A surface that mixes acidic side chains with a few exposed hydrophobic groups poses an awkward problem: a binder must cover the nonpolar groups while leaving the neighbouring charges either paired or solvated. The site considered here, on the U6 snRNA-associated Sm-like protein LSm6 from Basidiomycota, was of this kind, with a tryptophan on a strand and an acidic tail ending in leucine.

The target sequence was: MSSPEPQGEPQPVSGSPSEFLRNIVGKRVKVRIGSGVDYTGLLTCLDGYMNVALEQAEEWAGEVKTAAYGDCFLRGNNVLYISALEDL

The starting binder was a 115-residue nanobody: EVQLVESGGGLVQTGDSLRLSCAASGSLTNVIKEAWFRQAPGKQRELVARVASDGTTTYADFAKVRFTISRDTAKQTVYLQMSSLRPEDTAVYYCAVQLYLRNYWGQGTQVTVSS

Here is the predicted structure of the unmutated complex.
Amino acid sequence: MSSPEPQGEPQPVSGSPSEFLRNIVGKRVKVRIGSGVDYTGLLTCLDGYMNVALEQAEEWAGEVKTAAYGDCFLRGNNVLYISALEDL
Amino acid sequence: EVQLVESGGGLVQTGDSLRLSCAASGSLTNVIKEAWFRQAPGKQRELVARVASDGTTTYADFAKVRFTISRDTAKQTVYLQMSSLRPEDTAVYYCAVQLYLRNYWGQGTQVTVSS
Repeated sequence: MSSPEPQGEPQPVSGSPSEFLRNIVGKRVKVRIGSGVDYTGLLTCLDGYMNVALEQAEEWAGEVKTAAYGDCFLRGNNVLYISALEDL
Repeated sequence: EVQLVESGGGLVQTGDSLRLSCAASGSLTNVIKEAWFRQAPGKQRELVARVASDGTTTYADFAKVRFTISRDTAKQTVYLQMSSLRPEDTAVYYCAVQLYLRNYWGQGTQVTVSS
């Protein structure tokens, strides 16, 4: 499931938060939740409430992998931020 | 928190060699890849070379013959040996390190090659 594309705004400014979120679907990401735990995985869905679907998700406490999941859903109210993980 | 610091850049003449170094301040664990990128004025940043944790190297076409990436794991340092430098190699050179949870980038070091 993919997020709907955001509607264009009348302002000429690029780089809006909606454009950022739309552009990271399909990429590997890190998701930080309120407990301080991180999840990594392939972002397959992101909605307007910051609900997140990941494939091949892994859970991290600091730099220690604590779990590996297949598909994982994270409720948006727990999400502090999402960042892209660039493959060099 | 880790910081990457590039060094070894400067002004040189066509045909000269330079060795760039990138040292990490702080411990790096589980490094996946280390790489050098460059950005010339008005151009997009481009890969120069990278080395994966298994030692596999990849070079951009312009670098394959003249540049060599290497690393010293004990010093947490990655190098770029540049030979037969040309004016078109003039750019800011950036090192980057990929870990599982994030990438780190250096601030860049200027290389200027005069004719």

Residues are numbered sequentially along each chain, not by an antibody convention. All structures and outcomes were computed with a structural model and, though plausible, have not been verified by measurement.

In the starting complex, the binder's Phe37, Arg50, Gln98, Asn103 and Trp105 gathered around target Leu88. Binder Lys33 formed a salt bridge with target Asp87, and Gln98 and Asn103 hydrogen-bonded to the same tail. Tyr100 and Leu101 of the binder's CDR3 lay against target Trp60, while Thr29 of CDR1 hydrogen-bonded to target Glu63. Each step modified the current lead, initially this design.

The first step introduced Lys33Met/Tyr100Met, and the predicted hold on the target was neither firmer nor looser than that of the current lead. Met33 exchanged the salt bridge to target Asp87 and a hydrogen bond to the Leu88 backbone for nonpolar contact with Leu88, while Met100 still met target Trp60. The binder shifted, and its Asn103 lost contact with that leucine. New packing may have offset the lost polar bonds; neither substitution was retained.

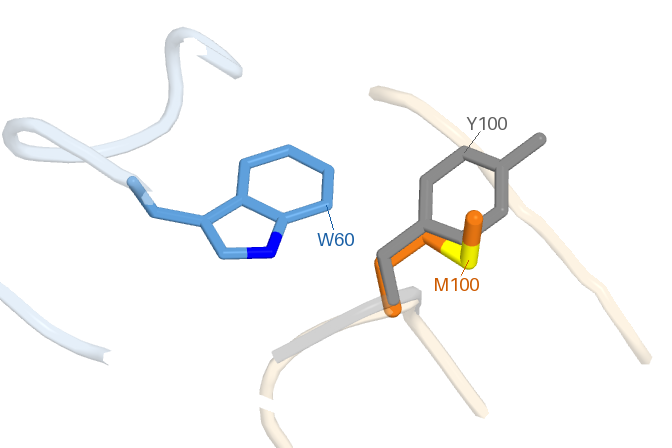
Tyr100Met beside target Trp60, with the old side chain in gray, the new one in orange and the target residue in blue. The close-ups each come from a single predicted structure, whose polar contacts are dashed; the discussion ignores those that don't recur across predictions.

Thr29Phe/Leu101Ser was predicted to be unfavorable for binding and was set aside. The variant could not be placed reliably on the target, so its contacts were unknown. Phenylalanine lacks the hydroxyl with which threonine could bond to target Glu63, and serine offers little nonpolar surface to target Trp60. Either loss might have been responsible.

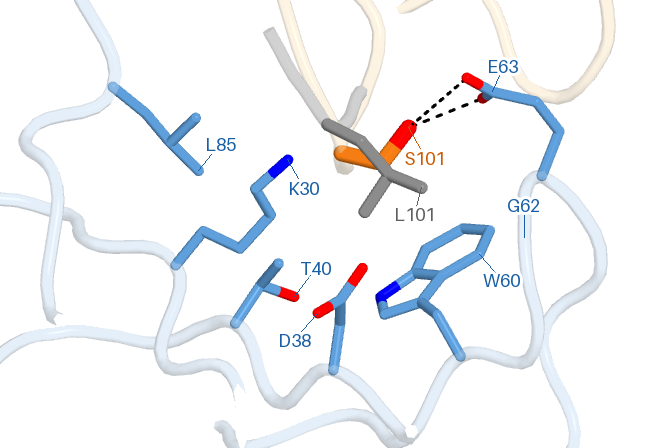
Leu101Ser among target residues including Lys30, Trp60 and Glu63.

For Lys33Tyr/Tyr100Glu, the computed affinity seemed about the same as that of the current lead, which was kept. Tyr33 gave up the lysine's bonds to the tail and only grazed target Leu88. Glu100 stayed against target Trp60 and gained a salt bridge and a backbone hydrogen bond to target Arg28, although it approached the like-charged Glu58. Binder Asn30 also bonded to the backbone of target Glu63. Gains in one region plausibly balanced losses in the other.

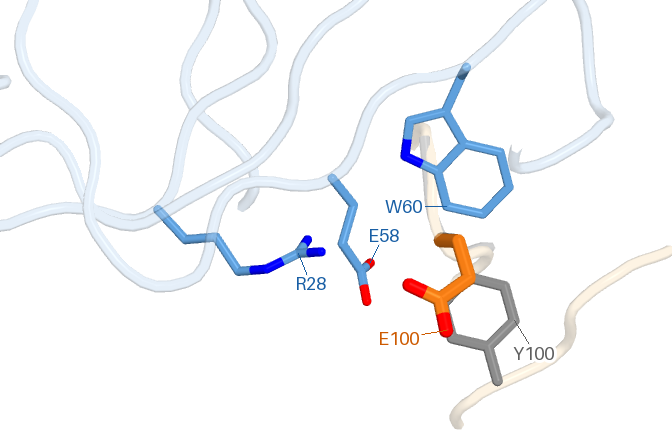
Tyr100Glu with target Arg28, Glu58 and Trp60.

The next step concerned Ala96Pro/Asn103Phe, which severely hurt predicted binding and was discarded. No dependable complex emerged. Asn103 had bonded to the backbone of target Glu86 and rested on Leu88, a role that a bulky ring without polar groups would fill poorly. Ala96 had scarcely reached the target, but proline there could have distorted the base of CDR3.

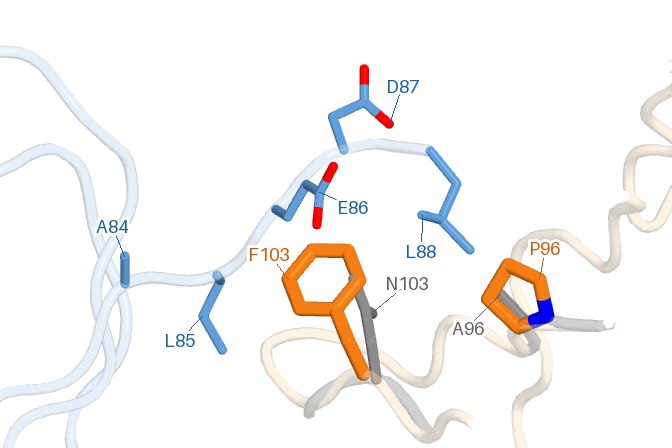
Ala96Pro/Asn103Phe superimposed on the earlier pose, beside target residues Ala84 to Leu88.

Arg50Lys/Arg102His registered as probably making no difference to predicted affinity, and was not carried forward. Lys50, in CDR2, preserved the positive charge and the contact with target Leu88, adding a hydrogen bond to its backbone. His102, like the arginine before it, only brushed target Leu85. The result was consistent with one conservative exchange and one peripheral one.

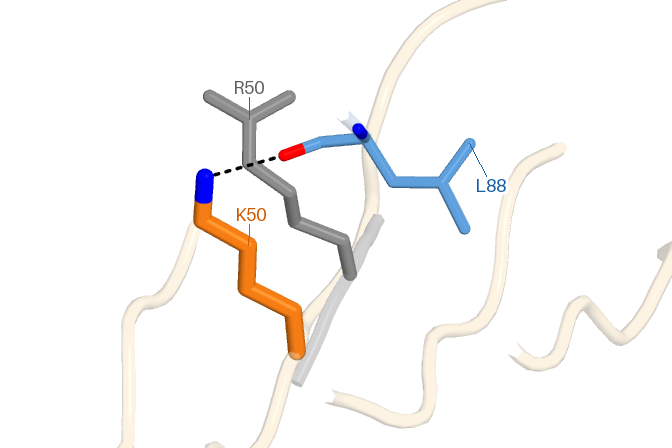
Arg50Lys next to target Leu88.

Judged against the current lead, the Leu101Pro/Asn103Asp variant had a far looser modelled hold and was dropped. Its position on the target was uncertain. Proline would constrain the loop while removing the leucine that had covered target Trp60, and aspartate would bring a negative charge to the target's acidic Glu86 and Asp87. The two possible penalties could not be separated.

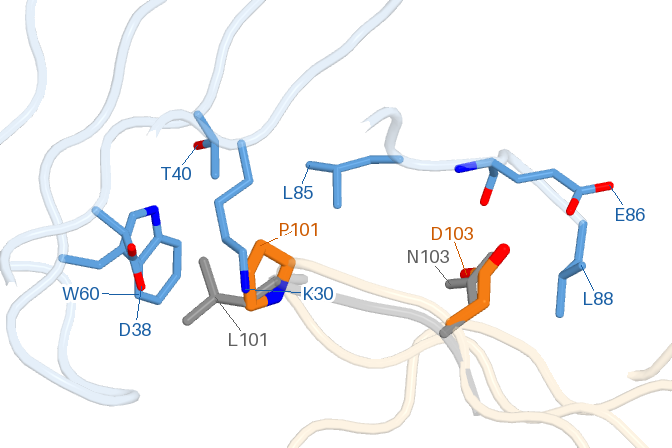
Leu101Pro/Asn103Asp overlaid on the earlier pose, with target residues including Trp60, Glu86 and Leu88.

Tyr100Glu/Arg102Gly was favorable for predicted binding, and the variant became the current lead. Glu100 maintained contact with target Trp60 despite the nearby charge of Glu58, and Gly102 remained marginal to target Leu85. The new contacts arose in CDR1, where binder Asn30 settled against target Trp60 and bonded to the Glu63 backbone. Smaller CDR3 residues may have let the loops seat better, although neither substitution could be credited alone.

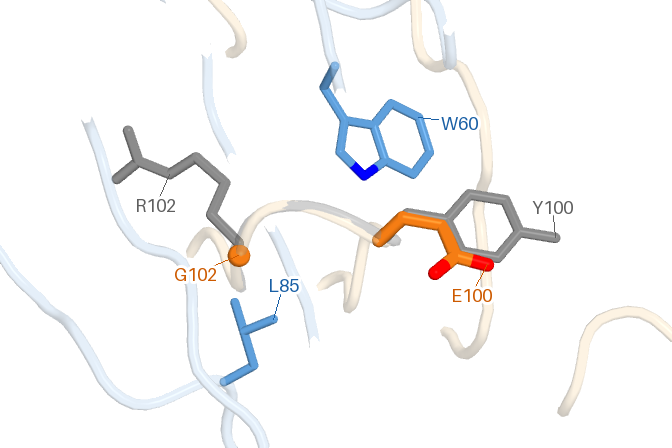
Tyr100Glu/Arg102Gly with target Trp60 and Leu85.

With Arg50Lys/Gln98Ala, the computed affinity appeared lower than that of the current lead, and the pair was rejected. Ala98 still touched target Leu88 but lost the glutamine's hydrogen bonds to Asp87 and the Leu88 backbone. Lys50 kept a bond to that backbone, which Arg50 also made in this lead, but lost its packing. Binder Lys33 and Ala96 gained contact with the leucine, while Lys33 lost its own backbone bond to it. Since Arg50Lys had been tolerated earlier, removal of the glutamine was the likelier cause.

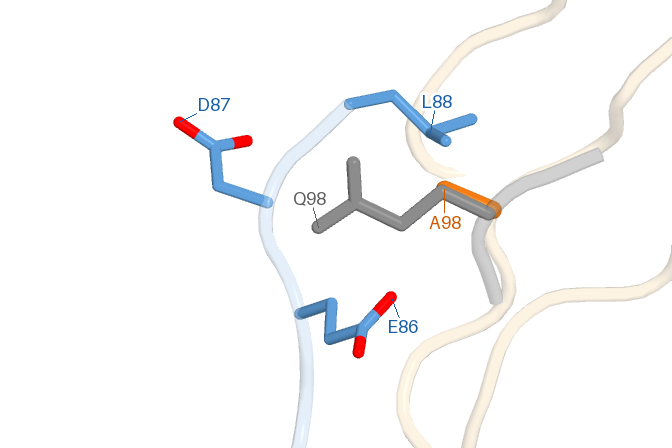
Gln98Ala facing target Glu86, Asp87 and Leu88.

Thr29Lys/Gln98Tyr was flagged for a large predicted loss of affinity and went no further. No credible binding arrangement was found. Lysine might in principle have paired with target Glu63, but it is much longer than the threonine it replaced. Tyrosine, for its part, may have been too large and rigid to reproduce the glutamine's bonds to the target's tail.

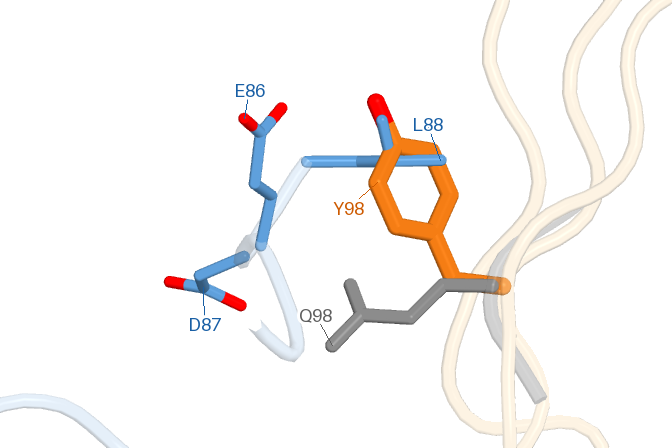
Gln98Tyr laid onto the earlier pose, near target Glu86, Asp87 and Leu88.

The single substitution Leu101Tyr greatly harmed modelled binding and was not adopted. In the current lead, Leu101 lay against both Lys30 and Trp60 of the target, whereas the tyrosine variant had no well-defined placement. Here the effect belonged to one position, and it suggested that a surface suited to a branched aliphatic group could not accommodate a long phenolic ring.

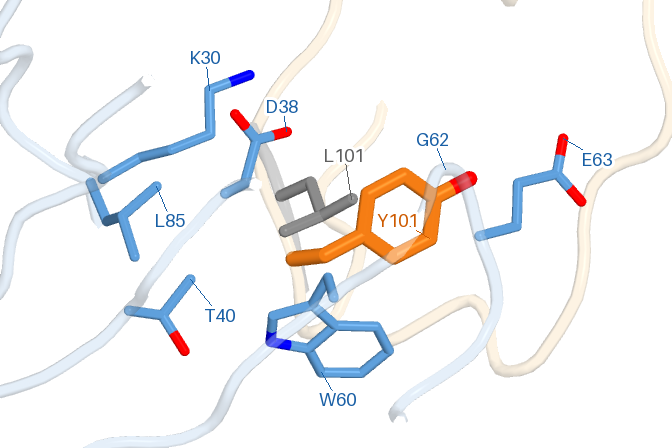
Leu101Tyr amid target residues including Lys30, Thr40 and Trp60.

Relative to the current lead, Ala96Thr/Leu101Arg gave a much weaker predicted grip, and the lead stood. The model offered no trustworthy geometry for the complex. Arginine would have placed a positive charge near target Lys30, where leucine had supplied nonpolar contact, and the branched Thr96 might have crowded the space beside target Leu88.

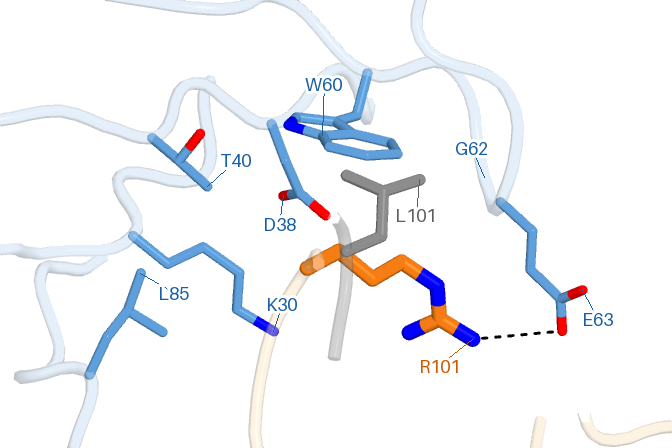
Leu101Arg with nearby target residues including Lys30, Asp38 and Trp60.

Tyr104Met was predicted to favor binding and was incorporated into the current lead. Neither the tyrosine nor the methionine made persistent contact with the target, so the contacts did not explain the gain. An indirect effect on CDR3 was conceivable, as this residue lay between binder Asn103 and Trp105, both of which met target Leu88.

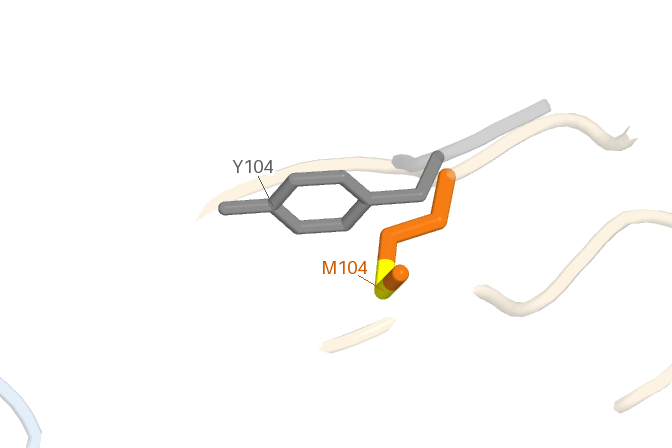
Tyr104Met, with no target residue near enough to be drawn.

The expected affinity of the Lys33Tyr/Leu101Ser variant seemed far below that of the current lead, which was unchanged. No reliable pose was obtained. The pair removed both the salt bridge to target Asp87 and the leucine that rested on target Lys30 and Trp60. Lys33Tyr had been tolerated with another partner, whereas both variants containing Leu101Ser fared poorly, which pointed toward the serine without isolating it.

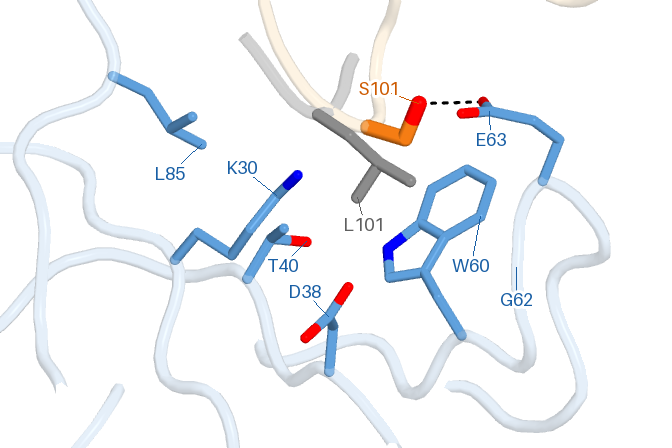
Leu101Ser shown against target residues including Lys30, Trp60 and Leu85.

The following step examined Leu101Phe, which strongly impaired predicted binding and was abandoned. Phe101 still reached target Trp60, but contacted Glu63 in place of Lys30. Binder Thr29 and Asn30 lost their hydrogen bonds to target Glu63, and Asn30 also left Trp60. A new salt bridge from binder Glu100 to target Lys65 evidently did not compensate. The ring appeared to displace CDR1, implying that shape mattered here as well as hydrophobicity.

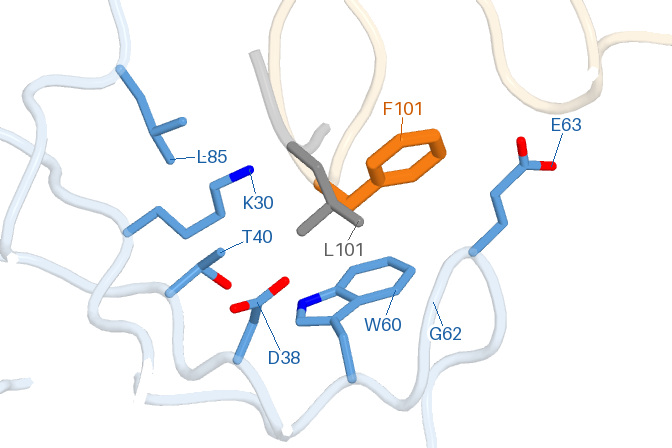
Leu101Phe with target residues including Lys30, Trp60 and Glu63.

Gln98Val/Asn103Leu signalled a large drop in computed affinity and was not retained. The variant could not be positioned with any certainty. Both amides had hydrogen-bonded to the target's tail while also lying against Leu88. Aliphatic replacements might preserve some packing, but would presumably leave the tail's backbone and Asp87 short of polar partners.

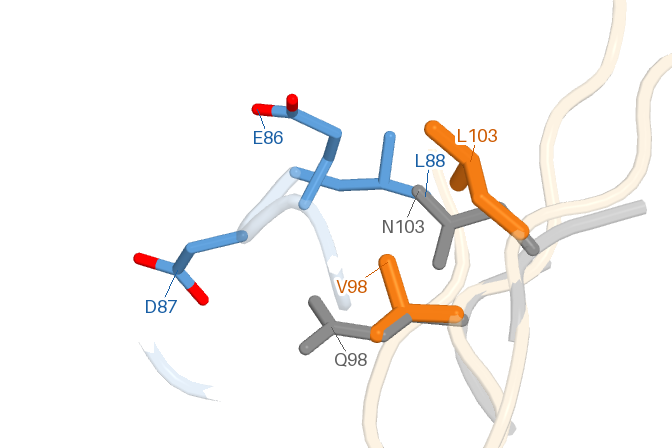
Gln98Val/Asn103Leu superimposed on the earlier pose, with target Glu86, Asp87 and Leu88.

Compared with the current lead, the Arg50Tyr/Leu99Gly variant had a firmer predicted hold, and it became the lead. Tyr50 relinquished the arginine's packing and hydrogen bond with target Leu88, and binder position 99 made no lasting contact before or after. Binder Lys33, however, gained packing against that leucine. The contacts accounted poorly for the improvement; glycine may have relaxed CDR3, or the loss of arginine may have made room for Lys33.

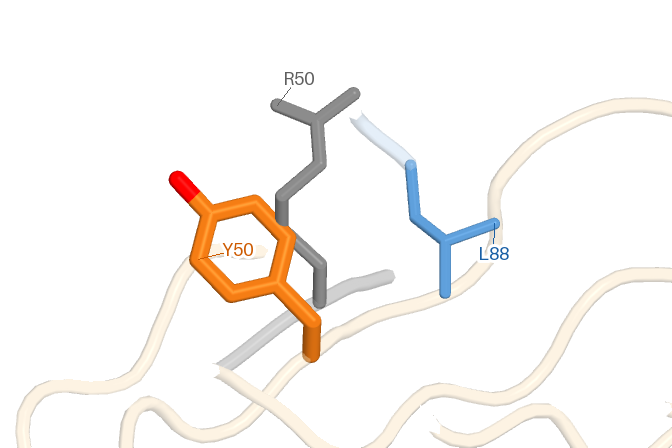
Arg50Tyr in relation to target Leu88.

The best design overall therefore carried Arg50Tyr/Leu99Gly/Tyr100Glu/Arg102Gly/Tyr104Met. It was predicted to bind far better than the starting nanobody, with a confidently modelled interface.

Its sequence was: EVQLVESGGGLVQTGDSLRLSCAASGSLTNVIKEAWFRQAPGKQRELVAYVASDGTTTYADFAKVRFTISRDTAKQTVYLQMSSLRPEDTAVYYCAVQGELGNMWGQGTQVTVSS

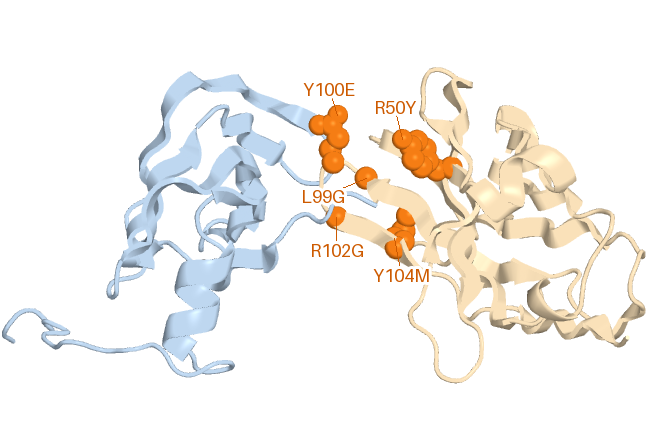
The whole final complex, with the target in pale blue, the binder in pale orange and the side chains that differ from the start as orange spheres.

Taken together, the predictions favored a binder that engaged two parts of this target. At the tail, target Leu88 was enclosed by binder Lys33, Phe37, Ala96, Gln98, Asn103 and Trp105. The amides at 98 and 103 combined packing with hydrogen bonding, and Lys33 paired with target Asp87, although that lysine was replaceable in some combinations. Around target Trp60, the preference was for leucine at binder position 101, which in the final complex also packed against target Lys30 and bonded to it through the leucine's backbone. It was supported by the small polar Thr29 and Asn30, both bonded to target Glu63, whereas binder position 100 accepted tyrosine, methionine or glutamate.

The predictions disfavored aromatic rings at binder position 101, and every variant that replaced Leu101, Gln98, Asn103, Thr29 or Ala96 fared worse, although only Leu101 was tested alone. The modelled gains came from keeping these residues and changing their surroundings, chiefly toward smaller or more flexible side chains in the rest of CDR3.